Fitting an antibody to PurS

The starting design is an antibody Fv whose heavy and light chains both rest against PurS, a subunit of phosphoribosylformylglycinamidine synthase.

The target sequence: MKFTVQVKVMPLKELLDPQGKAVMTGLGNLGLKAIEDVRIGKNISLQVEANSAEEAKQIAEEASKKLLANPVMEYFEITAV

The starting design: VH: QVQLVQSGAEVKKPGSSVKVSCKASGGTFKYSLDSWVRQAPGQGLEWMGWIAPVKGRENYAQKFQGRVIITADESSNTAYMELNSLKSEDTAVYYCAKIYLEAVEDGGSPELKWSEIWGQGTMVTVSS VL: DIVLTQTPLSLPVSLGDQASISCRSSQSVIDINGNDDLHWYLQKPGQSPKLLIYKASDRSSGVPDRFSGSGSGTDFTLKISRVEAEDLGVYFCSQTLHWLDITFGAGTKLELK

Folding the sequences together gives this model.
């Protein structure tokens, strides 16, 4: 069976996010000053061949640990299966 | 300046265990990955495993799976590597390395710079 | 496993020479952000390894600009524009594309003729 698994990858919560800071500066220059913080990550959509949704989640977790998230600067969450 | 100081050399018998410590000083290590690498005499570098700042986060090289335990004590700024069921082939210098990112402001935009500091190494000799 | 093949394994030089060391990866080390996760280390005799270059071309703090890294994907080069005595030792490349299977090259020994 095929499953679509969504993986959220974000900068570690207190780590500086340079892309987020650049975007926040740009939004401020556009007059959107009520925005107090911006943090930028990825939503990664995986098509997984598996026998169950739980197996598909485990495959996605392994992929995330091995490749999709850099453990020095990022965390990941499986947000949908 | 950031420094890593490892525990002293050890001589071990086959079948025993060793636990090497790695104490960090001179900086803040809130988001760092502690990696362990060994080097047998006259040989290259071999990665053993790491422990990361994110919960649930030890990962080991397949060769060492089941024999190595890597831990960290945040209160003492000390990481540990324990290698069990020692063999003569485990005779090596064992290194800890700390990988982290530093915020640097260069020319107006902040950016993250990769920093990597290695301990002095711990010689472990396994002989009967 | 990603295999890193360094050439040459031994590089005899005179002080003041240019030096060039190759690292070839068995597969691309470009990560999902488009960075090459290939790094260079120097290990001087009796010392621990020291990071020289990270992500193919970025110099670590305090590393002299006579060291430069280049390449992308599978083929990487470390160059030393003018070898000094303090540069002698063994150079390793390493990859962190696969964080559960970090690997090193076998090393290149930079030594006096």
């Amino acid at each position: 069976m095929k499953f679509t698994v969504q993986v959220k990858v974000m900068p570690l919560k207190e780590l500086l996010d340079p892309q987020g800071k650049a975007v926040m500066t740009g939004l401020g220059n556009l007059g959107l000053k009520a925005i107090e913080d911006v943090r930028i990550g990825k939503n990664i959509s995986l098509q997984v061949e598996a026998n169950s949704a739980e197996e598909a989640k485990q495959i996605a977790e392994e992929a995330s640990k091995k490749l999709l998230a850099n453990p020095v600067m990022e965390y990941f969450e499986i947000t949908a299966v | 300046q950031v420094q890593l100081v490892q525990s002293g050399a050890e001589v071990k018998k086959p079948g025993s265990s060793v636990k090497v410590s790695c104490k960090a000083s001179g900086g803040t290590f809130k988001y760092s990955l502690d990696s362990w690498v060994r080097q047998a005499p006259g040989q290259g570098l071999e990665w053993m495993g790491w422990i990361a700042p994110v919960k649930g986060r030890e990962n080991y090289a397949q060769k060492f799976q089941g024999r190595v335990i890597i831990t960290a004590d945040e209160s003492s700024n000390t990481a540990y590597m324990e290698l069990n069921s020692l063999k003569s082939e485990d005779t090596a210098v064992y290194y800890c390395a700390k990988i982290y990112l530093e915020a640097v402001e260069d020319g107006g935009s902040p950016e993250l710079k990769w920093s990597e500091i290695w301990g002095q190494g711990t010689m472990v000799t396994v002989s009967s | 496993d990603i295999v890193l093949t360094q050439t040459p394994l031994s590089l005899p030089v005179s002080l003041g020479d240019q030096a060039s060391i190759s690292c070839r990866s068995s597969q691309s080390v470009i990560d999902i952000n488009g960075n090459d996760d290939l790094h260079w280390y120097l290990q001087k005799p009796g010392q621990s390894p020291k990071l020289l270059i990270y992500k193919a071309s970025d110099r670590s703090s305090g590393v002299p600009d006579r060291f430069s890294g280049s390449g992308s994907g599978t083929d990487f080069t470390l160059k030393i524009s003018r070898v000094e005595a303090e540069d002698l030792g063994v150079y390793f490349c390493s990859q962190t594309l696969h964080w559960l299977d970090i690997t090193f090259g076998a090393g290149t020994k930079l030594e006096l003729k």

Binder residues carry H: or L: and are numbered sequentially along each chain; target residues have no prefix. The third heavy-chain loop covers L15, L16 and P18, while H:L33, H:W50, H:I99 and L:W99 gather around P71 and V72. The light chain also meets K42 and the helical stretch from K65 to L68. Nothing here has been assayed: structures and binding effects alike come from a model.

Does a candidate with H:K30S, H:L112I and L:W99Y bind more strongly, more weakly or the same? Far more weakly, the model predicts, so the starting design remains the incumbent. Originally H:K30 grazes E14, H:L112 covers L15, L16 and P18, and L:W99 lies against N70, P71 and V72 while hydrogen-bonding to K66, backbone to backbone. The candidate cannot be placed reliably, and no single substitution can be blamed.

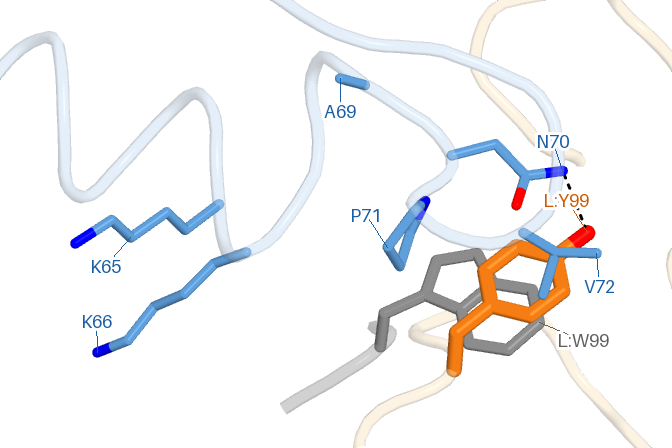
L:W99Y near N70, P71 and V72, with the old side chain gray, the new one orange and the target blue. Dashes in these pictures mark polar contacts in a single prediction; only those that persist from model to model count as bonds in the text.

How well does the antibody bind after H:K55R and H:L101V? Better, by prediction, and both are kept. Unlike the lysine, H:R55 reaches L12 and hydrogen-bonds to the P71 backbone. The smaller H:V101 keeps L15 and M73 but gives up V72, which H:W114 now meets, and H:A103 settles against L16. Valine may let the loop seat more closely, though either substitution could carry the gain.

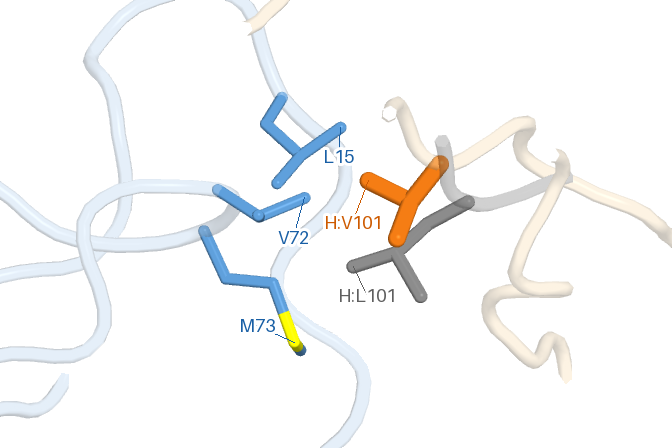
H:L101V beside L15, V72 and M73.

Does L:H98N tighten or loosen the modelled complex? It tightens it and joins the incumbent. Histidine only brushes K66 and L67, whereas asparagine rests against K66, suggesting that a compact polar group fits this helix better. Elsewhere L:I32 gains L67 and H:Y31 hydrogen-bonds to E14, although H:R55 lets go of L12 and P71.

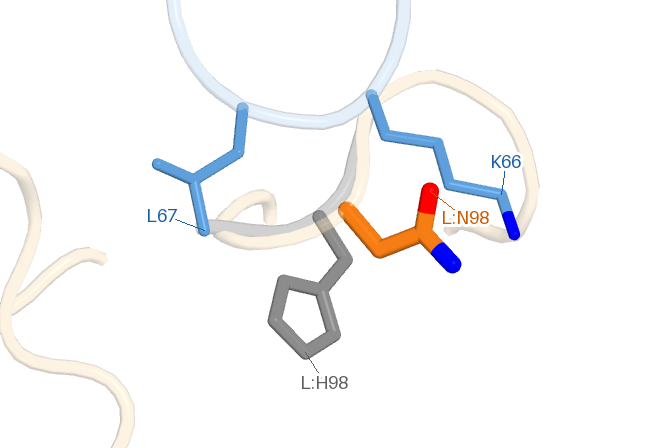
L:H98N beside K66 and L67.

Suppose H:R55P is introduced: what happens to binding? Little change is predicted, and the incumbent stays. Arginine sits near the similarly charged K13; proline makes no lasting contact, and the H:Y31 hydrogen bond to E14 disappears. Relief from repulsion may offset that loss.

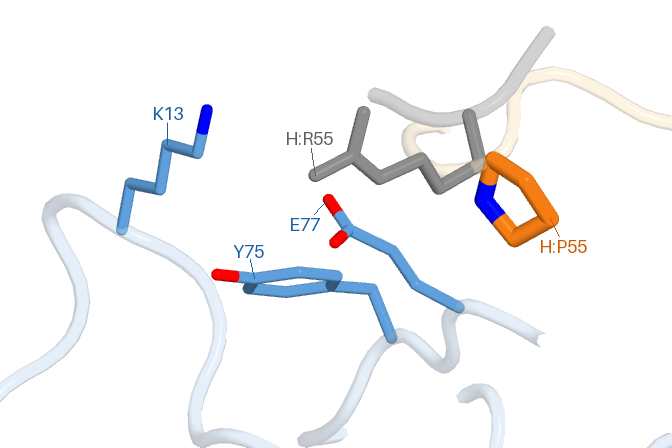
H:R55P with K13, Y75 and E77.

Is a candidate with H:R55L, H:L112R and L:W99Y stronger, weaker or unchanged? It is computed to be much weaker and is dropped. H:L55 finds L12 and P71, but H:R112 trades L16 for L15, and L:Y99 replaces the backbone bond to K66 with a hydrogen bond to N70. A charge on a hydrophobic patch and the lost backbone pairing are both plausible costs.

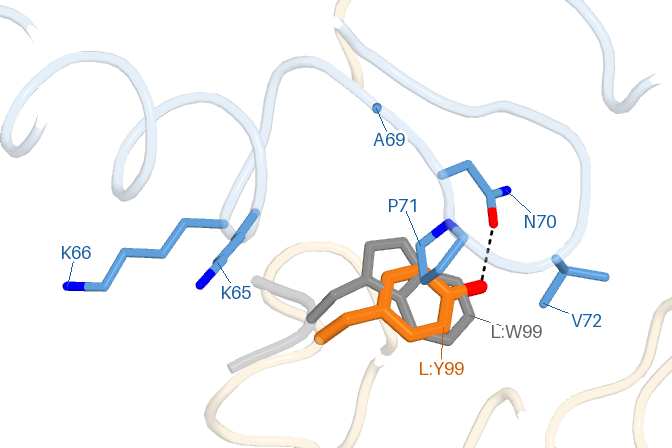
L:W99Y with K66, N70, P71 and V72.

After H:Y31K, H:G56D and H:Y100W, how good is binding? Predicted binding improves, and all three carry forward. H:K31 still touches E14 but lacks tyrosine's hydrogen bond, position H:56 stays off the target, and H:W100 skims V72 as its predecessor does. Lysine may complement the acidic E14, but the contacts do not explain the gain.

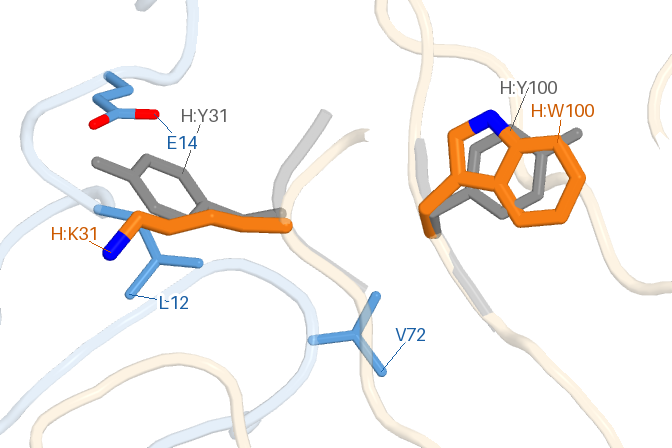
H:Y31K and H:Y100W with L12, E14 and V72.

In the model, do H:K31R and L:L97E tighten or loosen the complex? They loosen it, so neither stays. H:R31 adds a salt bridge and a backbone hydrogen bond with E14, plus contact with L15. L:E97 still meets L67, but L:I32 loses K42. Setting a carboxylate against leucine may cost more than the arginine's new bonds return.

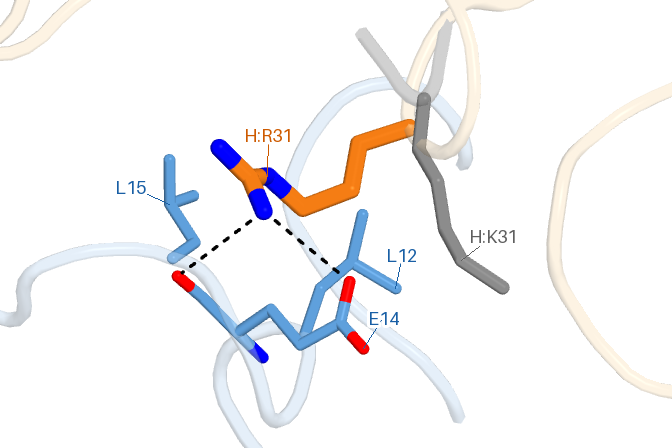
H:K31R with L12, E14 and L15.

What would H:L33T, H:V54L and L:L97N do to binding? It is expected to weaken sharply, and the incumbent holds. H:T33 only grazes P71 and V72, which leucine covers well; H:L54 loses a faint touch on L12; and L:N97 leaves L67. Swapping leucines for polar residues probably strips away useful hydrophobic contact.

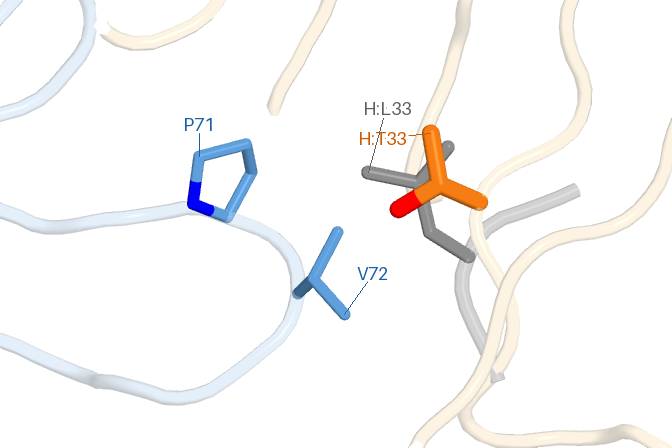
H:L33T beside P71 and V72.

Where do H:A52L, L:N33W and L:L100E together belong: stronger, weaker or unchanged? Far weaker in the prediction, so they are set aside. H:L52 presses closer to P71, L:W33 spreads over G41, K42 and E74, and L:E100 adds a salt bridge to K66. Yet the L:N33 hydrogen bond to K42 and the L:W99 backbone bond to K66 vanish, as do the contacts of H:L33 with P71 and H:W114 with V72. Added bulk may displace the existing fit.

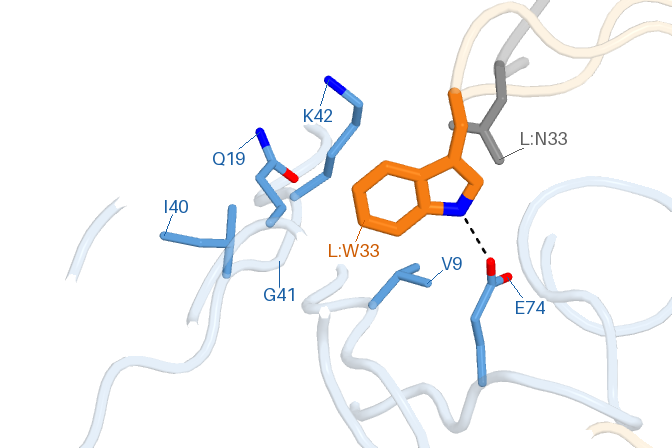
L:N33W with G41, K42 and E74.

How well does a candidate with H:W50I and L:I32V bind? Much less well than the incumbent, according to the model, and it is discarded. H:I50 loses tryptophan's contact with P71, and L:V32 keeps L68 but loses K42 and L67. Both remain hydrophobic, so reach seems to matter as well as chemistry.

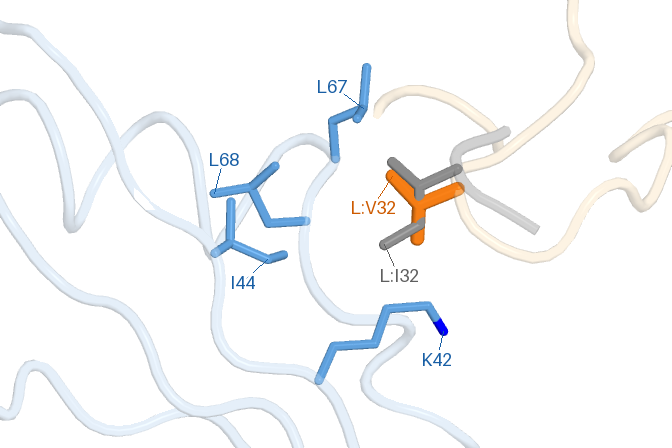
L:I32V with K42, I44, L67 and L68.

Is the computed complex tighter or looser with H:K31D and L:I32K? Far looser, and neither is retained. No dependable arrangement emerges, so only the old contacts offer clues. Aspartate would face the acidic E14, and lysine would sit beside K42, L67 and L68, suggesting like-charge repulsion at both sites.

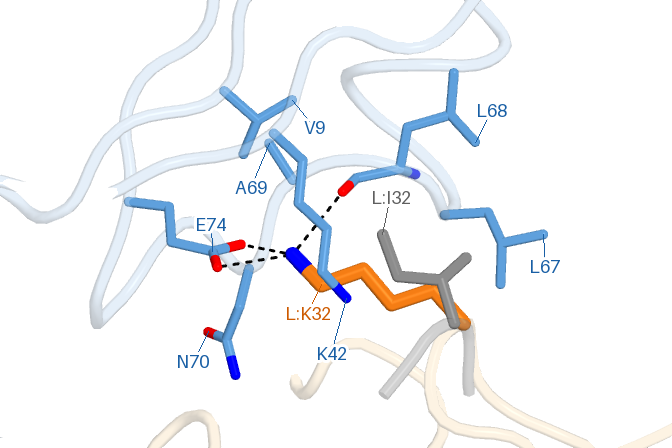
L:I32K with K42, L67 and L68.

Suppose the binder takes H:P53V and H:V54Y: what follows? Predicted binding weakens, leaving the incumbent in place. Both original residues lightly touch L12. H:V53 loses that touch, while H:Y54 lies against L12 and P71 and hydrogen-bonds to the backbones of P71 and E74. These richer contacts do not explain the decline; losing proline's rigidity might.

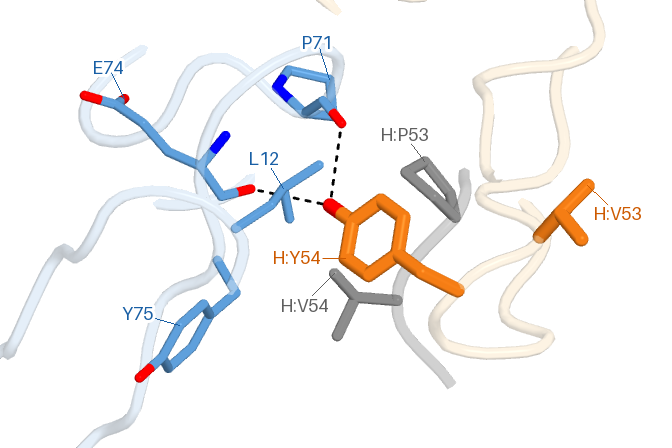
H:V54Y and H:P53V with L12, P71 and E74.

Does H:P53G alone make a stronger, weaker or equal binder? A far weaker one is predicted, so proline stays. Glycine loses the slight contact with L12, and although H:K31 gains a salt bridge to E14, H:W114 leaves V72 and L:L100 leaves K65. Such distant effects suggest that proline holds the loop in a shape the wider interface depends on.

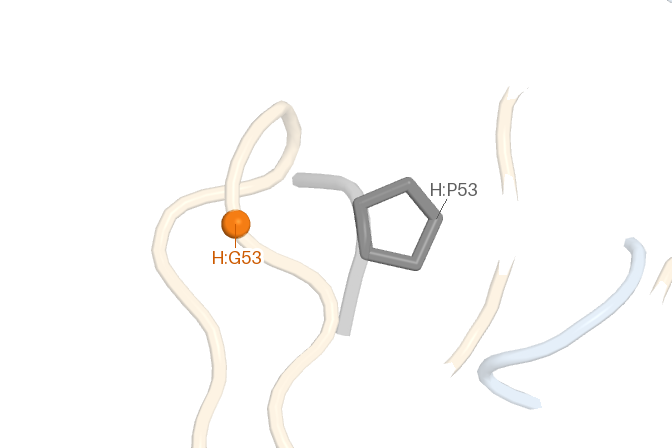
H:P53G, with the old binder laid onto the new pose and no target residue near enough to draw.

How does binding fare after H:P53L, H:V54N and H:P110Y? Much worse in the model, and the candidate is rejected. H:Y110 adds P18 to the existing L16 contact, but H:L53 and H:N54 lose touch with L12, H:W114 with V72, and L:I32 with K42. The result fits a structural role for H:P53, though the other substitutions may contribute.

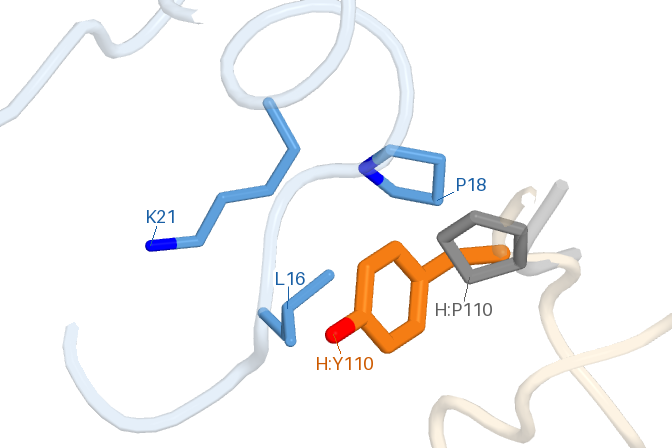
H:P110Y with L16, P18 and K21.

Does L:W99D tighten or loosen the predicted complex? It loosens it greatly, so tryptophan remains. With aspartate, the model finds no trustworthy placement. A short, charged side chain presumably cannot replace the broad ring over N70, P71 and V72, which may also position the backbone for bonding to K66.

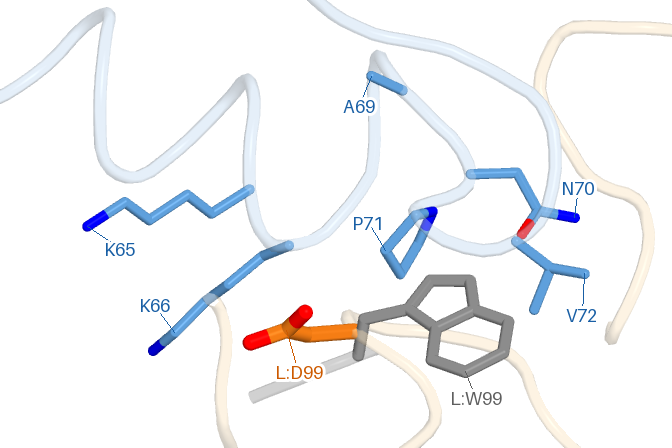
L:W99D with K66, N70, P71 and V72.

If L:N98W is introduced, what becomes of binding? It is expected to fall steeply, and asparagine is kept. Tryptophan contacts L67 instead of K66, while L:L97 loses L67, L:W99 loses its backbone bond to K66, and H:W114 loses V72. The large ring appears to crowd its neighbours, consistent with asparagine also outperforming histidine here.

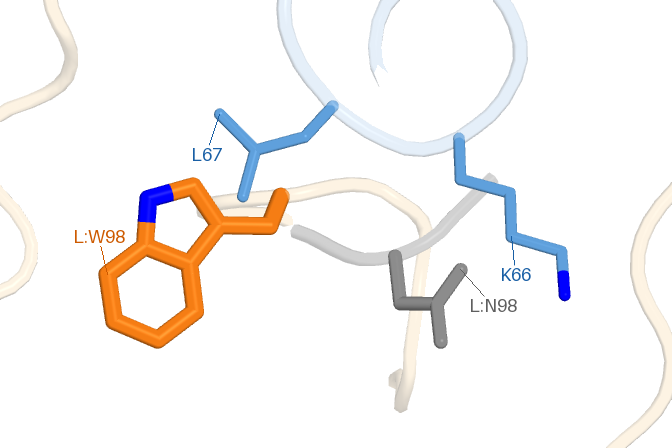
L:N98W beside K66 and L67.

The best design overall carries H:Y31K, H:K55R, H:G56D, H:Y100W, H:L101V and L:H98N. It is predicted to bind far better than the start, with a confidently modelled interface.

Its sequence: VH: QVQLVQSGAEVKKPGSSVKVSCKASGGTFKKSLDSWVRQAPGQGLEWMGWIAPVRDRENYAQKFQGRVIITADESSNTAYMELNSLKSEDTAVYYCAKIWVEAVEDGGSPELKWSEIWGQGTMVTVSS VL: DIVLTQTPLSLPVSLGDQASISCRSSQSVIDINGNDDLHWYLQKPGQSPKLLIYKASDRSSGVPDRFSGSGSGTDFTLKISRVEAEDLGVYFCSQTLNWLDITFGAGTKLELK

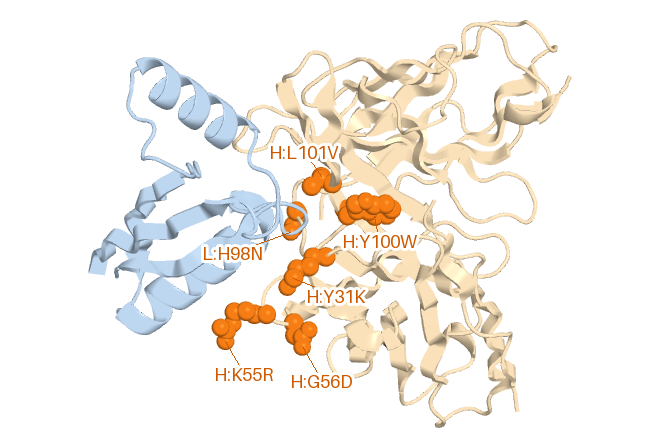
The final complex, with the target pale blue, the binder pale orange and side chains that differ from the start as orange spheres.

The predictions favor hydrophobic cover across this site. P71 and V72 take the rings of L:W99, H:W50 and H:W114, with the aliphatic H:L33 and H:I99. The L15, L16 and P18 patch takes H:V101, H:A103, H:P110 and H:L112, and the helix takes L:I32, L:L97 and L:L100. Around these, the model favors small polar residues, L:N33 at K42 and L:N98 at K66, and accepts lysine at H:31 beside E14.

The clearest evidence, from single substitutions, supports tryptophan at L:99, a compact side chain at L:98 and proline at H:53. Combined substitutions argue more tentatively against shortening the side chains at H:50 and L:32, putting polar or charged groups on hydrophobic patches, and pairing like charges. Above all, the predictions favor preserving the existing fit, including the backbone bond from L:W99 to K66, over adding contacts that disturb it.